Side-chain replacements in a nanobody against a sea anemone SCP domain

The target is an SCP domain-containing protein from Nematostella vectensis.

Target sequence: MEDDSFNGVKGRGGQQDNSRYDSIDKKKNKPSSSRATLELFQQQALDAHNYFRAFHGVKNLKWSHDLARGAQAWAEKLARERTLKHSTRERGEDGENLAMFTGKYESAGEEATNMWYEESAYYNFNRPGYQSNTGHFTQVVWKGTKELGLGRAKTPDGRLTFVVGRYRPSGNMLREFDNNVFPQQY

Starting nanobody, numbered sequentially along the chain: QVQLQESGGGLVQAGGSLRLSCAASGRTLIIYALGWFRQAPGTEREFVAAIIWYFGLTYYADSVKGRFTISIDKAKNTVYLQMNSLKPEDTAVYYCAARGPGVKKGEYQYWGQGTQVTVSS

Computed backbone of the complex, before any changes:
Amino acid sequence: MEDDSFNGVKGRGGQQDNSRYDSIDKKKNKPSSSRATLELFQQQALDAHNYFRAFHGVKNLKWSHDLARGAQAWAEKLARERTLKHSTRERGEDGENLAMFTGKYESAGEEATNMWYEESAYYNFNRPGYQSNTGHFTQVVWKGTKELGLGRAKTPDGRLTFVVGRYRPSGNMLREFDNNVFPQQY
Amino acid sequence: QVQLQESGGGLVQAGGSLRLSCAASGRTLIIYALGWFRQAPGTEREFVAAIIWYFGLTYYADSVKGRFTISIDKAKNTVYLQMNSLKPEDTAVYYCAARGPGVKKGEYQYWGQGTQVTVSS
């Protein structure tokens, strides 16, 4: 368990905390016009993303239950294996953010989104592009992304919480940062 | 832009309690996080606690966990620090601070004037 680039985890993980360049565009998963009530975790995660997106002048994401199912399955696998590792075939062309932290399972949607967004402090808006340690932030605020789904799981002993976010269309496409990632607007 | 005003400091016996308040005014919509910092004479200012305004997520320095509680009243634009089981080493000037989105955790932009807390043995 060497990936500890997230709050509440000691040390820094490997190269997989930034899956930005694994992203492939579009899966066609069209939104339902009528929405079931989201679980609190799901609603908090969606609201947190959209809170941050508003600072950057980009449209709200909509929840995707199929993204969330995939994210949930992956989070459960990570928690069973105690490993912070990006999916590949399992996510197809969707974007993915990962977080791992001690405790905080109930607030995990907000905690993870906050952790991802805090990377904004390191993004140089005057040099748009992939920048080390900023890829979770750029995915959160990616203008072209329309849909979001998250899952969460804790280890059997309850000590670690894993969160997986899935995004469609994927963000972090090379050469598209200047059209998709904007500075904060007040 | 954002003005912060602390209150509630004073002299208290070891083992006692105090509640600090910090009222925010001005352009408060840009506030992402509020925190408490403290500085004793001859030392560097140190982090005590923070809260993320919108979510209510809280964070504490190890030295105060279990003794201090940060909270907010959004309707009053006020953040509180409840300090219990106070020790002489908690003696310091306590500062309220705020930061906007995209600002590093240790680089708060807006600061109050500070309020003295003195814990006598």

All structures and binding effects described here are computed, and none has been measured.

1. The first design replaces Y with H at position 32, in the nanobody's CDR1, and is predicted to bind better. Histidine keeps the tyrosine's packing on target F52 and its hydrogen bonds to N114 and E118, though it stops packing on E118. The pose shifts: nanobody T58 gains a backbone hydrogen bond to target K104, nanobody Y59 packs on E111, and nanobody P101 leaves Q184. The smaller ring may let the neighbouring loops settle more favourably. This design becomes the reference, the best so far, on which further replacements are made.

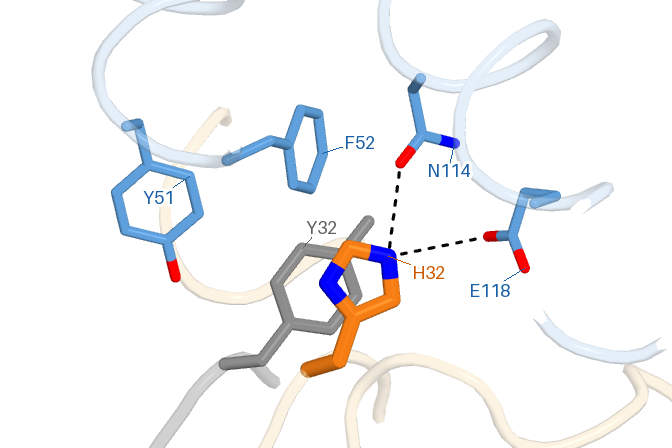
Y to H at position 32 near target F52, N114 and E118, with the old side chain gray, the new one orange and target residues blue. The close-ups each come from a single predicted structure, whose polar contacts are dashed; some don't hold up in repeat predictions, and the text doesn't count them.

2. Three CDR3 replacements, P to I at position 101, K to P at 104 and K to R at 105, make the modelled interaction stronger. Where proline lay against target F55 and Y186, isoleucine meets F52, F55 and Y117, an aromatic patch suited to a branched hydrocarbon. P104 keeps the lysine's contact with target A121 but gives up Y122, and R105 turns simple packing on E118 into a salt bridge. The pose moves, and nanobody L57 loses target N114. No single replacement can be credited, and all three pass into the new reference.

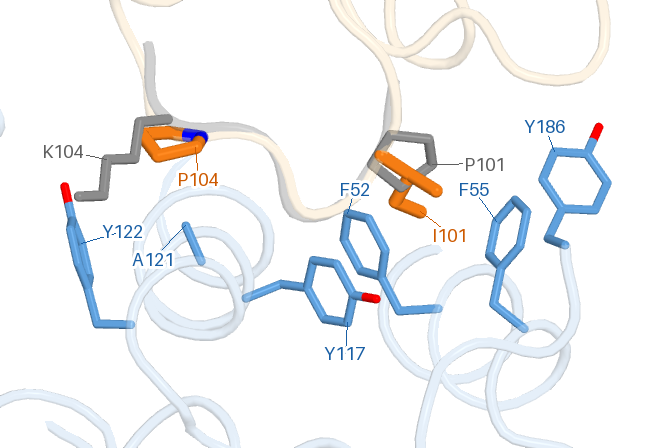
P to I at position 101 and K to P at 104, with target F52, F55, Y117, A121, Y122 and Y186.

3. With L to M at position 29 and H to K at 32 in CDR1, and L to N at 57 in CDR2, the design is expected to be a much weaker binder. It yields no reliable complex, so only the former contacts can be read. L29 has no stable partner, whereas H32 engages target F52, N114 and E118, and L57 rests on E110. Flexible lysine may be a poor substitute for the ring, although the three effects cannot be separated. The reference stands.

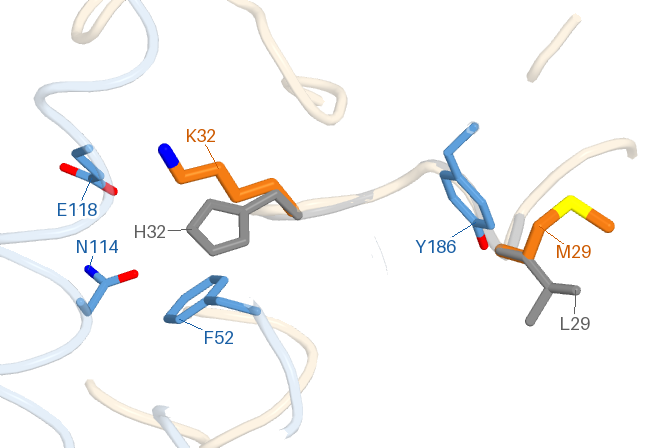
H to K at position 32 and L to M at 29, laid onto the reference pose near target F52, N114, E118 and Y186.

4. Replacing I with L at position 52 and F with Q at 55 in CDR2, along with G with S at 102 in CDR3, is expected to reduce affinity sharply. The model cannot place this nanobody with confidence. In the reference, I52 and G102 only graze the target, while nanobody F55 packs against target A48, Y51, F52 and E110. A polar amide on that largely hydrophobic surface is a plausible cause, though not an isolated one. The replacements are discarded.

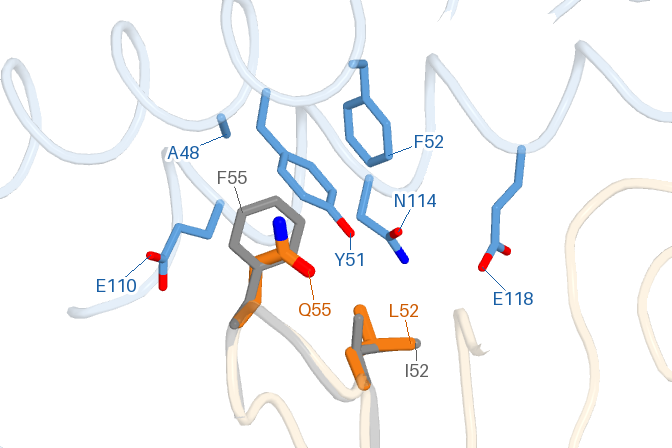
F to Q at position 55 and I to L at 52, laid onto the reference pose near target A48, Y51, F52 and E110.

5. The design carrying R to W at position 27 in CDR1, with G to M at 102 and V to Y at 103 in CDR3, is far inferior by the score. No dependable pose emerges. The original residues make only glancing contacts: R27 with target Y186, G102 with S120, A121 and Q184, and V103 with A121. These do not explain the loss, but the added bulk may crowd the interface edge, or the loop may need glycine's flexibility. The reference is retained.

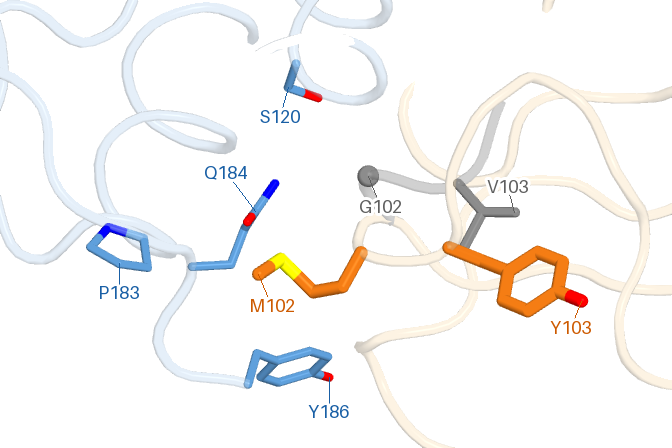
G to M at position 102 and V to Y at 103, laid onto the reference pose near target S120, P183, Q184 and Y186.

6. L to I at position 29, I to Y at 30 and L to D at 57 give a design predicted to bind much worse. Its position on the target is unresolved. Tyrosine may be too large where nanobody I30 packs on target Y186, and aspartate brings a negative charge to where L57 lies against the acidic E110. Either could contribute, and none of the three replacements is kept.

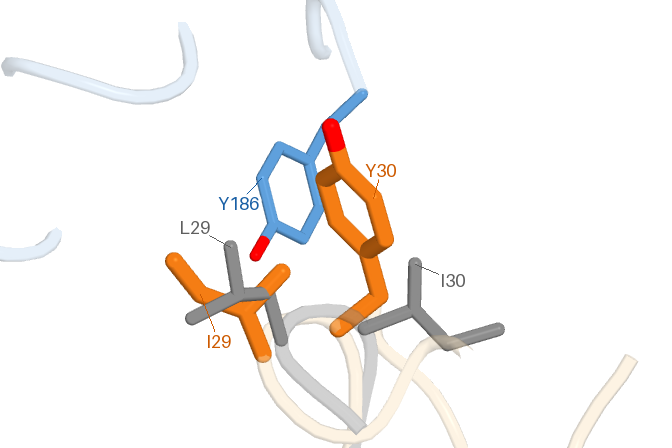
I to Y at position 30 and L to I at 29, laid onto the reference pose beside target Y186.

7. A single replacement, F to K at position 55 in CDR2, makes the modelled interaction far weaker. No credible pose remains, and here the cause can be assigned to one position. The phenylalanine covers target A48, Y51, F52 and E110. Lysine could in principle pair with the glutamate, but the site appears to need a broad nonpolar face more than a complementary charge, which also fits the glutamine of design 4. The reference keeps its phenylalanine.

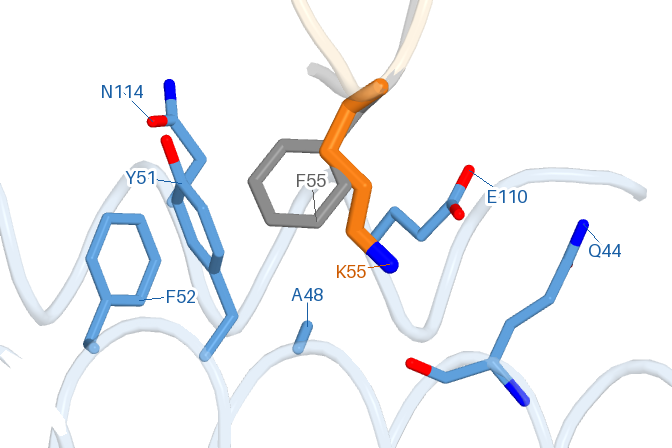
F to K at position 55, laid onto the reference pose among target Q44, A48, Y51, F52, E110 and N114.

8. Combining I to L at position 52, Y to D at 54 and V to Q at 103 is expected to give a much weaker binder. The prediction settles on no trustworthy complex. Of the original residues, only nanobody Y54 makes a firm contact, against target Y51, and a short, charged aspartate is unlikely to reproduce it. Leucine at 52 also appears in design 4, so it too may play a part. The reference is unchanged.

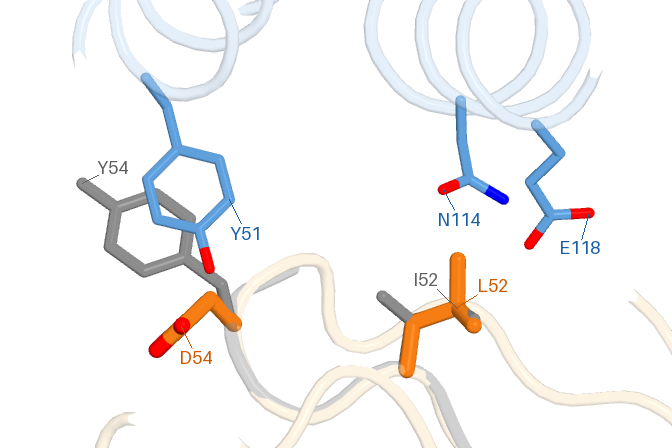
Y to D at position 54 and I to L at 52, laid onto the reference pose near target Y51, N114 and E118.

9. H back to Y at position 32, Y to H at 54 and I to L at 101 leave predicted binding about the same. In a shifted pose, Y32 retains target F52 and the hydrogen bond to N114 but lacks the one to E118. H54 packs on target Y51 as tyrosine does. L101 keeps target F52, F55 and Y117, and adds packing and a backbone hydrogen bond with Y186. Gains and losses may cancel, and the design does not displace the reference.

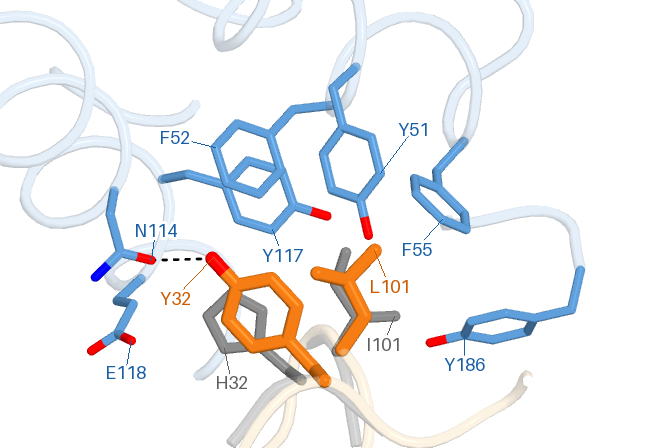
I to L at position 101 and H to Y at 32, with target F52, F55, N114, Y117, E118 and Y186.

10. The replacements L to V at position 29, I to N at 30 and R to L at 99 are expected to reduce affinity greatly. The model offers no convincing arrangement of the two proteins. Leucine cannot form the salt bridge that R99, in CDR3, makes with target E118, and asparagine is less suited than isoleucine to the ring of target Y186. The blame cannot be divided between them, and the design is set aside.

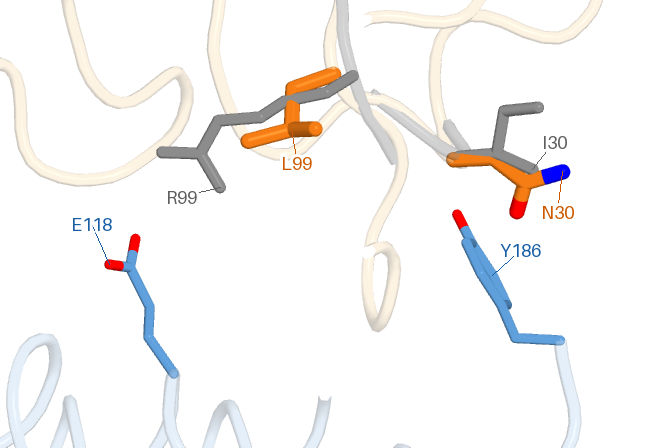
R to L at position 99 and I to N at 30, laid onto the reference pose with target E118 and Y186.

11. With L to F at position 29, I to N at 52 and I to M at 101, the design is inferior by the score. F29 finds new packing on target Y186, while N52 only brushes N114. M101 keeps target F52 and F55 but exchanges Y117 for Y51. As the pose shifts, nanobody H32 loses its hydrogen bond to E118, so the added hydrophobic contact may not repay the disturbance at the centre. The reference stays.

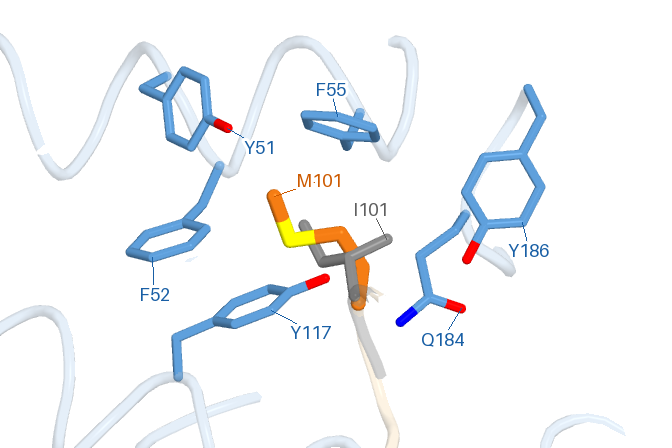
I to M at position 101, with target Y51, F52, F55, Y117, Q184 and Y186.

12. L to Y at position 57, I to L at 101 and R to K at 105 produce a design predicted to bind far worse. No pose is well supported. Because design 9 accommodates L101, suspicion falls more on the bulky tyrosine beside target E110 and on the loss of arginine's salt bridge to E118. Lysine keeps the charge, yet in earlier designs it merely packs on that glutamate. Those designs do form a complex, so lysine alone may not explain the result. Nothing is carried forward.

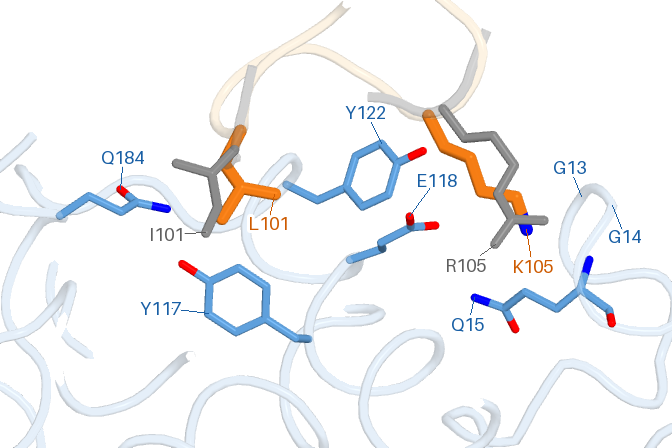
I to L at position 101 and R to K at 105, laid onto the reference pose near target Y117, E118, Y122 and Q184.

13. L to D at position 29 and L to I at 34 in CDR1, together with V to T at 103 in CDR3, are expected to enhance affinity. Their own contacts explain little: D29 just grazes target F55, I34 has no stable partner, and T103 touches A121 as lightly as valine does. Elsewhere, nanobody H32 now packs on target E118 and nanobody I52 on N114, which suggests an indirect adjustment of the loops. All three replacements enter the new reference.

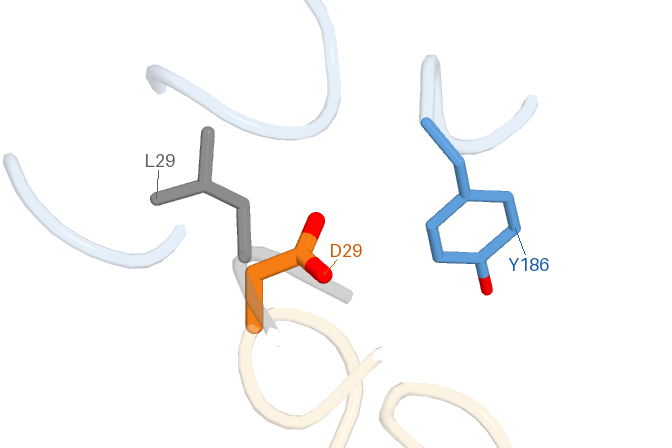
L to D at position 29, shown with target Y186.

14. R to Y at position 27, I to L at 101 and R to L at 105 make the modelled interaction much weaker. The nanobody cannot be reliably positioned. In the current reference, R27 hardly reaches target Y186, and I101 packs on target Y51, F55 and Y117 with a backbone hydrogen bond to Y186. The clearest chemical loss is the salt bridge from R105 to target E118, although it is not tested alone here. The reference holds.

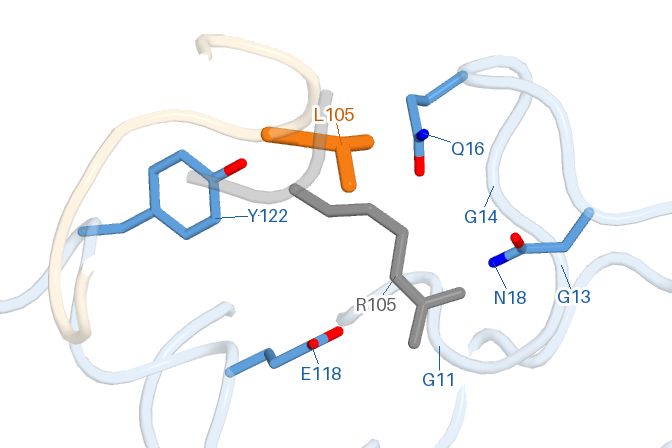
R to L at position 105, laid onto the reference pose near target G14, N18, E118 and Y122.

15. On its own, R to F at position 105 is expected to yield a far weaker binder. The salt bridge to target E118 gives way to a faint contact, the pose moves, and nanobody H32 stops packing on the same glutamate. An uncharged ring cannot supply arginine's charge or hydrogen bonds. Together with the lysine and leucine variants, this suggests that the guanidinium group suits the site particularly well. Arginine is retained.

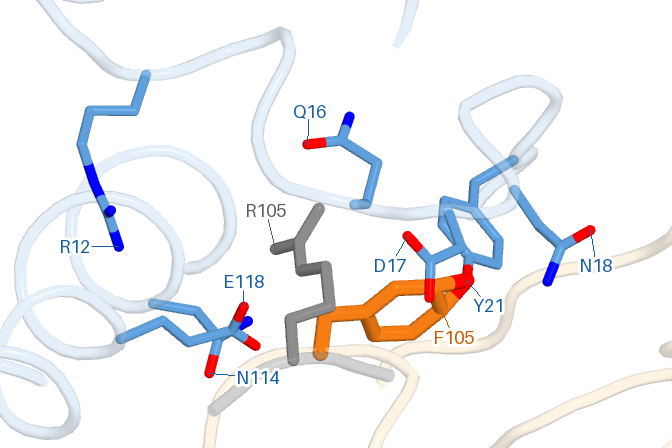
R to F at position 105, with target R12, N18, Y21, N114 and E118.

16. The design with H to N at position 32 is predicted to bind worse. Histidine packs on target F52 and E118 and hydrogen-bonds to N114 and E118, whereas asparagine scarcely contacts N114. In the altered pose, nanobody I52 also loses its packing on N114. Polarity alone seems insufficient, since histidine and tyrosine both combine it with a ring and greater reach. The reference keeps H32.

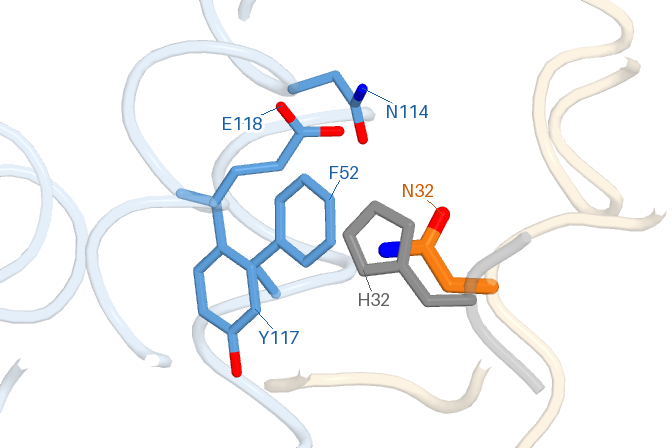
H to N at position 32, with target F52, N114, Y117 and E118.

17. Y to R at position 54, in CDR2, leaves the modelled interaction essentially unchanged. Arginine packs on target Y51 as tyrosine does, perhaps because its guanidinium group is also flat. With a shift in pose, nanobody L57 gains packing on target N114 while nanobody H32 loses it on E118. The position appears tolerant of planar side chains, but the replacement is not adopted.

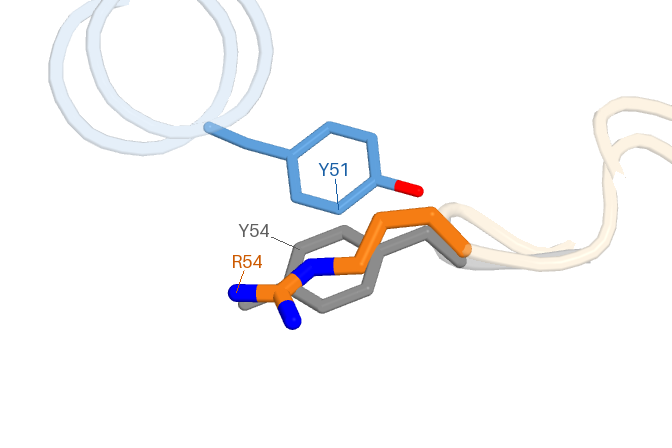
Y to R at position 54, beside target Y51.

The best design overall is design 13, which is predicted to bind far better than the starting nanobody and has a confidently modelled interface. It carries D29, H32, I34, I101, T103, P104 and R105.

Final sequence: QVQLQESGGGLVQAGGSLRLSCAASGRTDIIHAIGWFRQAPGTEREFVAAIIWYFGLTYYADSVKGRFTISIDKAKNTVYLQMNSLKPEDTAVYYCAARGIGTPRGEYQYWGQGTQVTVSS

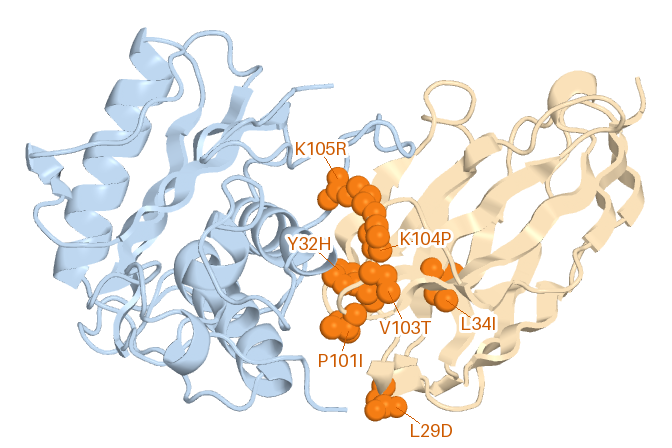
The whole final complex, with the target pale blue, the nanobody pale orange and side chains that differ from the start as orange spheres.

The predictions favor a binder that covers the target's aromatic patch while satisfying the polar residues next to it. On the nonpolar side, they favor phenylalanine at nanobody position 55 against target A48, Y51 and F52, and an aliphatic residue such as isoleucine at 101 against target Y51, F55 and Y117. Position 54 accepts tyrosine, arginine or, in combination, histidine against target Y51. On the polar side, target E118 is the focus, with salt bridges from nanobody R99 and R105 and a hydrogen bond from H32, whose compact ring also reaches target F52 and N114. Supporting contacts join nanobody I30 to target Y186, I52 to N114, L57 to E110, Y59 to E111, P104 to A121, and the T58 backbone to target K104.

The clearest things to avoid, each predicted from a single replacement, are lysine at nanobody position 55, phenylalanine at 105 and asparagine at 32. Less certainly, because they appear only in combinations, the predictions also disfavor removing the charge at 99, placing aspartate at 54 or 57, and adding bulk at 30, 57, 102 or 103.